Client: The target is ClpS, the ATP-dependent Clp protease adapter protein from Vibrio parahaemolyticus, and the design is a 66-residue minibinder.

Target sequence: MSKNFEWVTPDSDLLERESTKVQPPKLYNVVLNNDDYTPMDFVIEVLERFFSHDIDKATQIMLKVHYEGKAVCGTYSAEIAETKVAQVTMYARENEHPLLCTMEQA

Starting design: DGALAELANLVSGPTAESIRRVQRLIRWAKGMDDRKLRRFLVRYLRRRLRRLVREGRREVRRKAAQ

How does the design sit on the target?

Consultant: Everything I say about binding, structures and outcomes alike, comes from computational prediction rather than measurement. The binder's second and third helices lie against a mostly helical patch of ClpS. From helix 2, R21 forms salt bridges with target D54 and D56, R24 also pairs with D56, L25 rests on I55 and T59, and W28 meets L63.

From helix 3, L37 touches target M40, L63 and Y67, while F40 covers M40 and D41. Binder Y44 lies against target D41 and I44, L45 meets I55, and R48 pairs with E48.

Client: Each step builds on the best design so far, the incumbent. What does the binder change I19L do?

Consultant: It performs about the same in silico, so the starting design stays. Neither isoleucine nor its isomer leucine makes a lasting target contact from this helix 2 position.

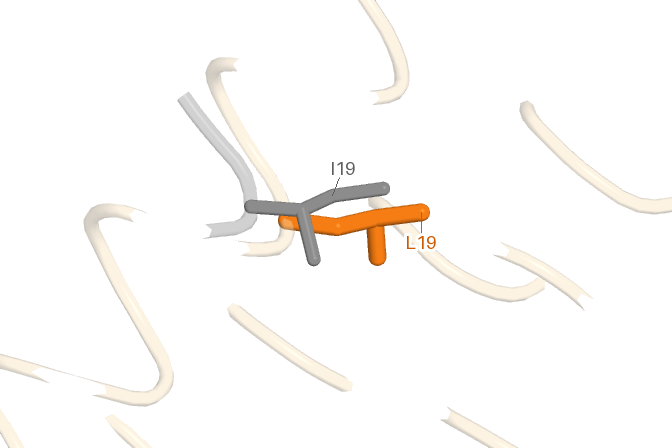
I19L, with no target residue near enough to draw; close-ups show old side chains in gray, new ones in orange and target residues in blue. These views use one predicted model apiece and draw its polar contacts as dashes; only those that persist from model to model count as bonds in the text.

Client: What about F40I, in helix 3?

Consultant: That is expected to be a much weaker binder. F40 lies on target M40 and D41, and with isoleucine the binder has no reliable placement. A shorter, branched side chain probably cannot cover the same surface as the flat ring.

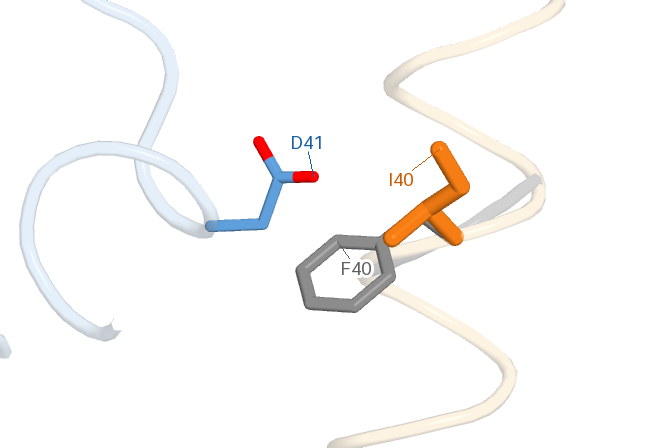
F40I beside target D41, with the old binder overlaid on the new pose.

Client: And R21M?

Consultant: It underperforms in silico, and its position on ClpS becomes uncertain. Methionine is long but uncharged, so losing the salt bridges to target D54 and D56 may contribute.

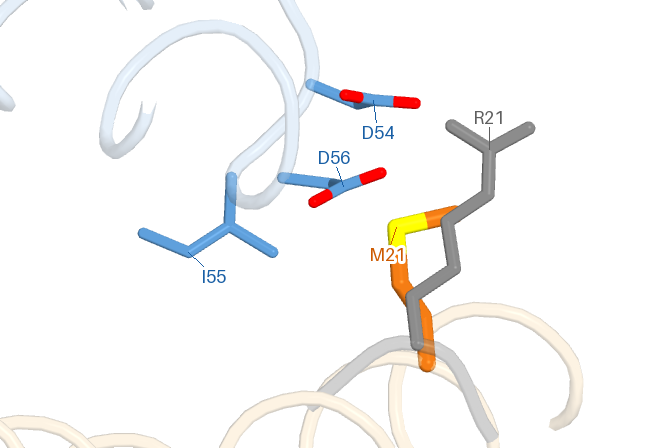
R21M with target D54, I55 and D56.

Client: How does R21N/F40H/R47N fare?

Consultant: It is expected to be a weaker binder, with no dependable pose. The changes remove R21's salt bridges, put a smaller, more polar ring at 40, and replace an arginine that grazes target D41. Their effects cannot be separated.

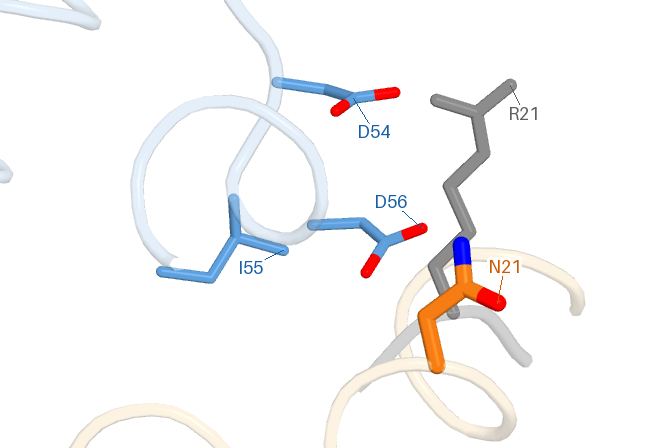
R21N with target D54, I55 and D56.

Client: What happens with F40N alone?

Consultant: This step underperforms in silico, and no convincing complex emerges. Small, polar asparagine is presumably a poor substitute for a ring lying against the greasy side chain of target M40.

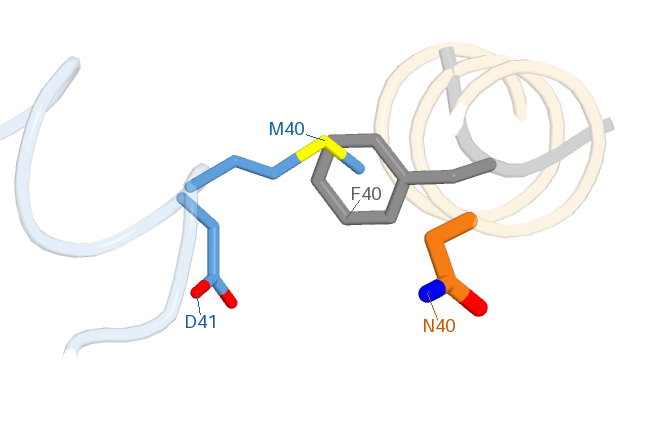
F40N with target M40 and D41.

Client: And Y44F, a turn further along helix 3?

Consultant: It outperforms the starting design in silico and becomes the incumbent. The ring keeps its contacts with target D41 and I44 and adds I55. Without the hydroxyl, it may settle more easily against the two nonpolar isoleucines.

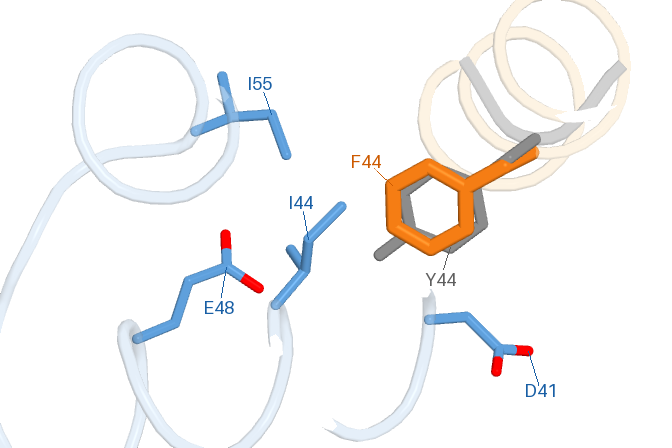
Y44F among target D41, I44, E48 and I55.

Client: With F44 in place, what does R21L/L25M/F40Y do?

Consultant: It is expected to be a far weaker binder, and its modelled position is not trustworthy. It removes the charge facing target D54 and D56, reshapes the side chain on I55 and T59, and adds a hydroxyl to the ring on M40. Any of these could be responsible.

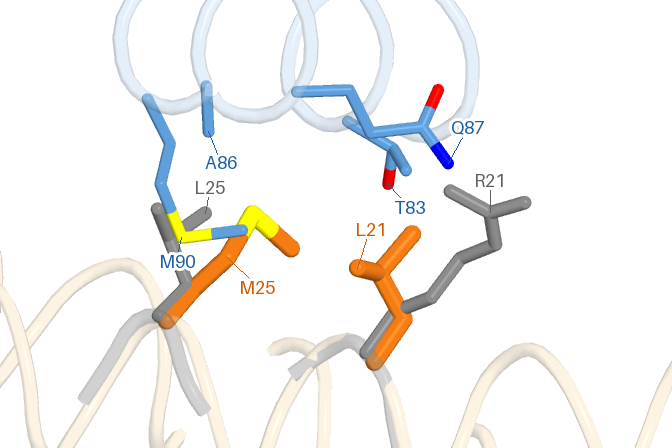
L25M and R21L with target T83, A86, Q87 and M90, the old binder overlaid on the new pose.

Client: What about D34L, in the loop before helix 3?

Consultant: It underperforms badly in silico, leaving no clear docking arrangement. Binder D34 only brushes target Y67, so the contacts hardly explain this. Aspartate often stabilizes the start of a helix, and leucine may be unable to fill that role.

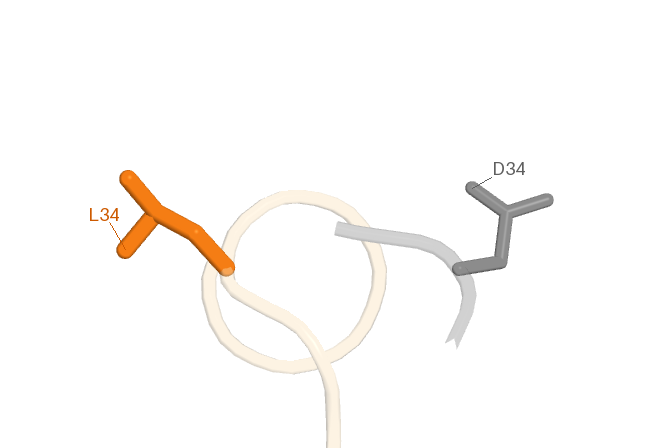
D34L, with the old binder overlaid on the new pose and no target residue in range.

Client: How about R21Q/L45Y/L52A?

Consultant: That is expected to be a much stronger binder, and all three changes carry forward. Q21 trades the salt bridges for a hydrogen bond to target D54 and contact with I55. In helix 3, Y45 keeps leucine's contact with target I55 and also reaches T59, packing against it and forming a hydrogen bond. Position 52 has no steady contact before or after.

Elsewhere, binder R48 gains contact with target I55, while binder V22 leaves I55 and L25 leaves T59. Tyrosine plausibly suits threonine's mix of methyl and hydroxyl groups, but the gain belongs to the three changes together.

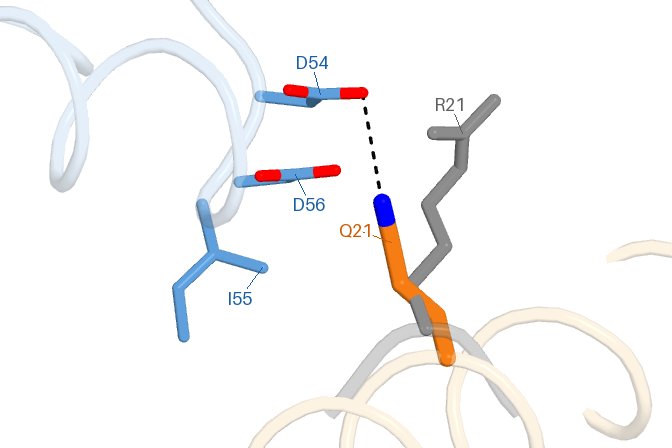
R21Q with target D54, I55 and D56.

Client: What does D33E do in the loop?

Consultant: It underperforms the new incumbent by a wide margin in silico. Neither acid steadily touches ClpS, yet Q21 loses its packing against target I55, and Y45 its packing against T59. The extra methylene may alter the loop and shift the helices.

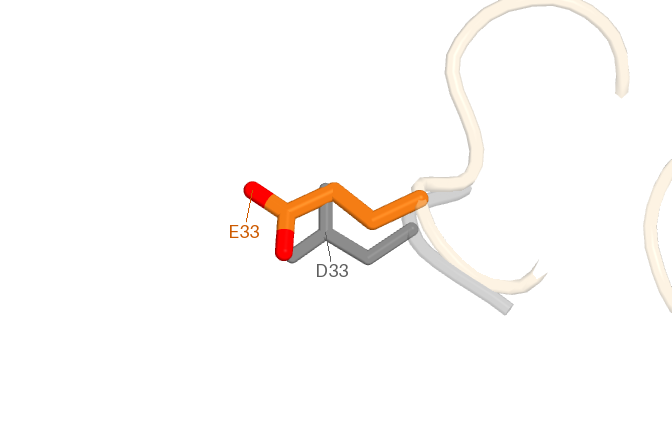
D33E, with no target residue near enough to draw.

Client: And L37V?

Consultant: It outperforms in silico and becomes the incumbent. Leucine presses on target M40, L63 and Y67, whereas valine only skims those residues and H66. Binder F40 gains target I44, while Q21 loses its hydrogen bond to D54 and its packing on I55. Perhaps helix 3 seats differently, though the contacts give no clear reason for the gain.

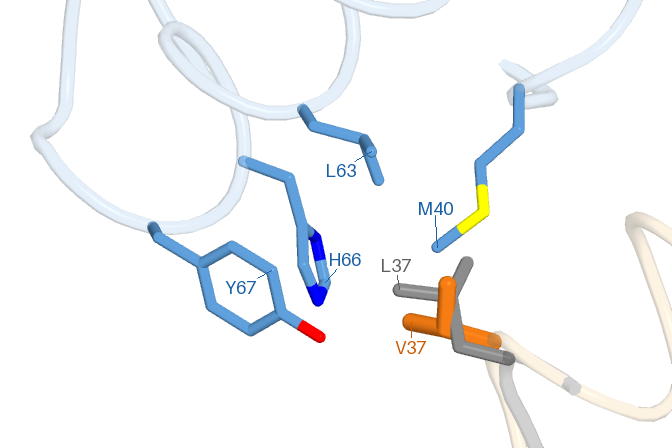
L37V with target M40, L63, H66 and Y67.

Client: From there, what about L25I/W28T/V37Y?

Consultant: Expect a much weaker binder, with no reliable pose. In the incumbent, L25 lies on target I55 and D56, and W28 on T59. Reshaping one and shrinking the other may strip away helix 2's packing, while tyrosine could crowd position 37.

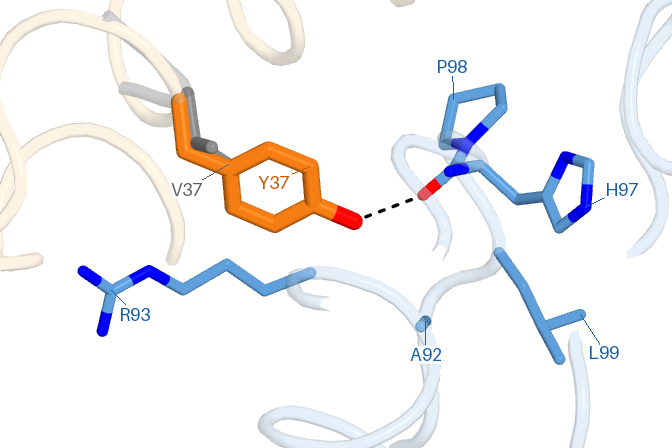
V37Y with target A92, R93, H97, P98 and L99, the old binder overlaid on the new pose.

Client: And F40I/Y45Q/R48H?

Consultant: It underperforms heavily in silico, and the placement is uncertain. Helix 3 gives up the ring on target M40, D41 and I44, the ring on I55 and T59, and the arginine paired with E48. That probably removes too much of the interface at once.

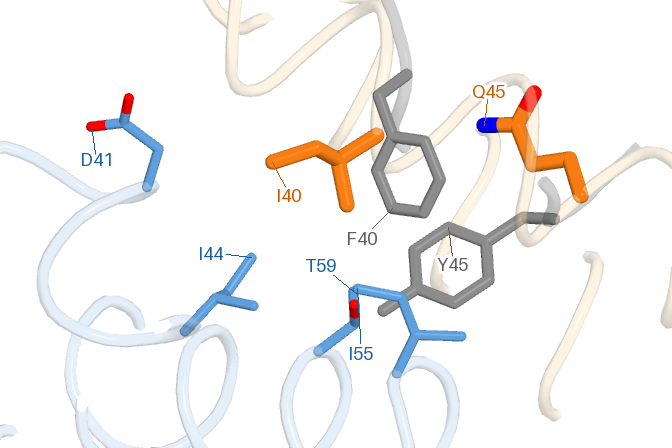
F40I and Y45Q with target D41, I44, I55 and T59, the old binder overlaid on the new pose.

Client: How does Q21M/V37L/Y45L compare?

Consultant: It is expected to be a far weaker binder and finds no convincing fit. Q21 and V37 touch ClpS only lightly, whereas Y45 hydrogen-bonds to target T59, which leucine cannot do. That loss is a plausible cause, but the step also reverses the favorable L37V and adds methionine at 21.

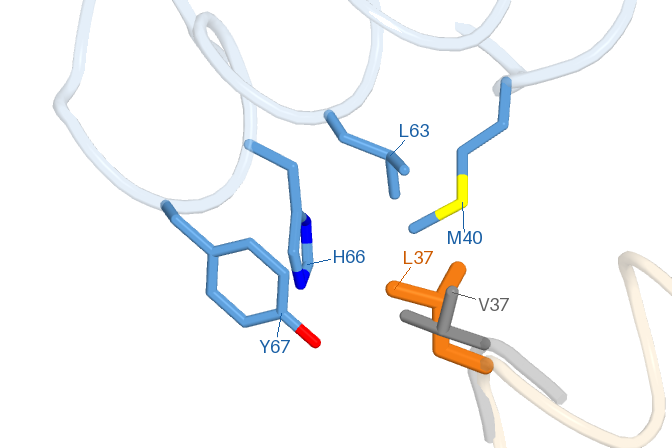
V37L with target M40, L63, H66 and Y67.

Client: What about D34W/F40S/R48K?

Consultant: In silico it greatly underperforms, with no well-defined complex. In the incumbent, D34 packs against target Y67 and hydrogen-bonds to it, an arrangement bulky tryptophan is unlikely to preserve. Serine also removes the ring at 40, and lysine may pair differently with target E48. No single change can be blamed.

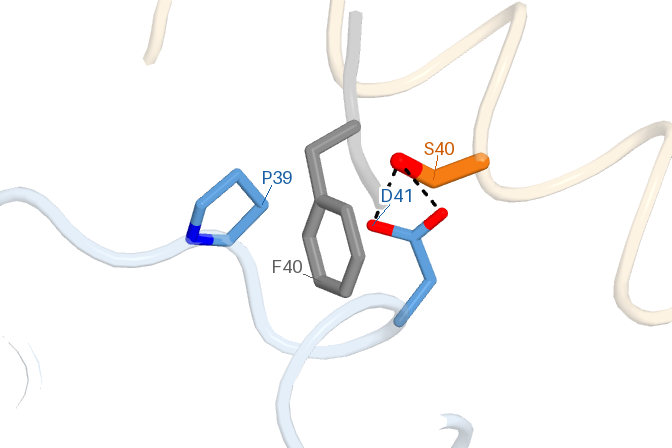
F40S with target P39 and D41, the old binder overlaid on the new pose.

Client: And V37I?

Consultant: It comes out about level in silico, so valine stays. Isoleucine sits more firmly on target M40, L63 and H66, and binder F40 picks up target M62. Extra contact here evidently need not improve the prediction.

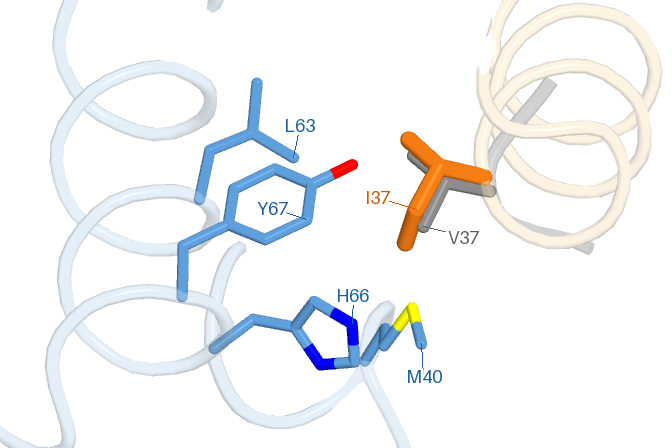
V37I with target M40, L63, H66 and Y67.

Client: What does Q21R/M32I/F40R do?

Consultant: It is expected to be a weaker binder. R21 regains salt bridges to target D54 and D56, while loop residue 32 loses its faint contact with L63 and Y67. R40 keeps target M40 but lets go of D41 and I44. Binder F44 also loses target I55, V37 gains M40, and L41 moves from T59 to M62. Poorer aromatic packing may be the cost.

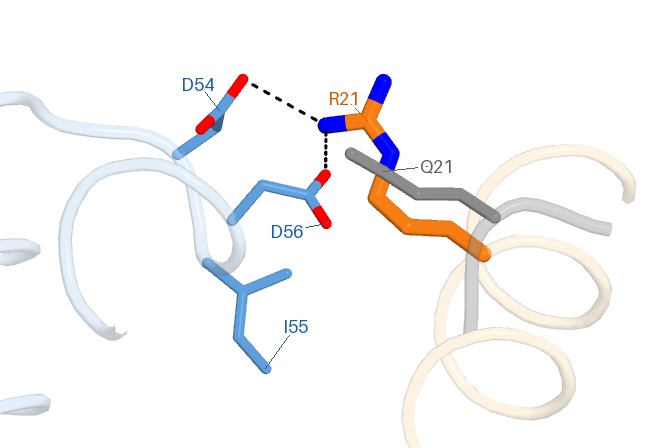
Q21R with target D54, I55 and D56.

Client: And Q21R by itself?

Consultant: It roughly matches the incumbent in silico, so Q21 remains. The arginine rests against target D56, binder R24 forms a salt bridge with that residue, and F40 gains target M62. This suggests that M32I, F40R or both caused the previous decline, and that glutamine is not essential at 21.

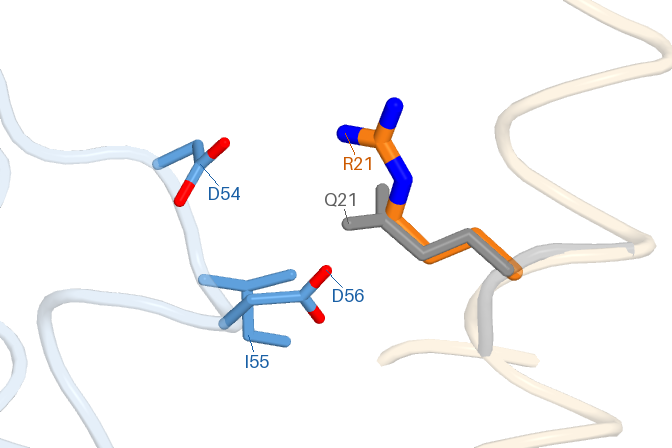
Q21R beside target D54, I55 and D56.

Client: How about W28Q/R35P/F40Q?

Consultant: That underperforms in silico. Q28 loses tryptophan's contact with target T59, and Q40 retains only M40. Position 35 has no steady contact either way, though proline could affect the start of helix 3. New contacts from binder M32 to target L63, and from V37 to M40 and H66, apparently do not compensate.

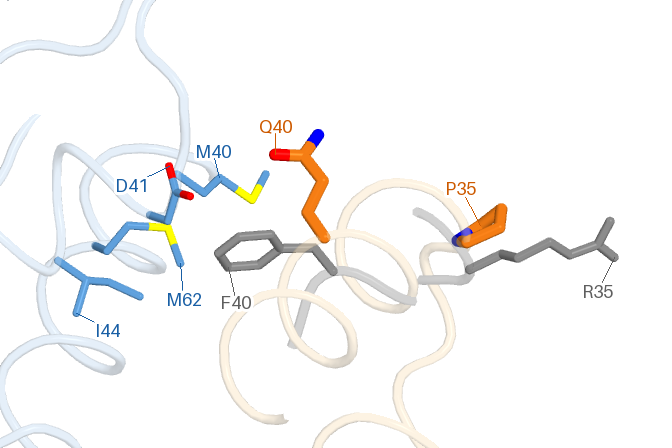
F40Q and R35P with target M40, D41, I44 and M62.

Client: Which design is best overall?

Consultant: The one carrying R21Q/L37V/Y44F/L45Y/L52A. It is expected to be a much stronger binder than the start, and its interface is predicted with confidence.

Final design: DGALAELANLVSGPTAESIRQVQRLIRWAKGMDDRKVRRFLVRFYRRRLRRAVREGRREVRRKAAQ

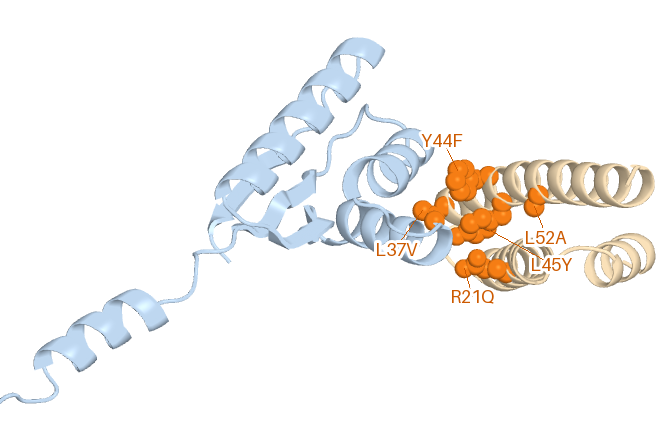
The final complex, with the target pale blue, the binder pale orange and side chains that differ from the start as orange spheres.

Client: So what does this target want from a binder?

Consultant: The predictions favor an aromatic face on helix 3: F40 over target M40, D41 and I44, F44 over D41, I44 and I55, and Y45 on I55 with a hydrogen bond to T59. Phenylalanine beats tyrosine at 44, while the case for Y45 rests on combined changes. Binder R47 and R48 flank this face with salt bridges to target D41 and E48. Hydrophobic L25, W28 and L41 on the binder cover the region around target I55 and T59.

At binder position 37, the predictions prefer valine to leucine, with isoleucine about as good as valine. At 21, glutamine and arginine both serve, whereas methionine fares worse than arginine. They argue against replacing F40, since every design that does so underperforms in silico. They also favor keeping the binder's loop aspartates: D34, which hydrogen-bonds to target Y67, and D33, where even glutamate is costly despite the lack of any steady target contact.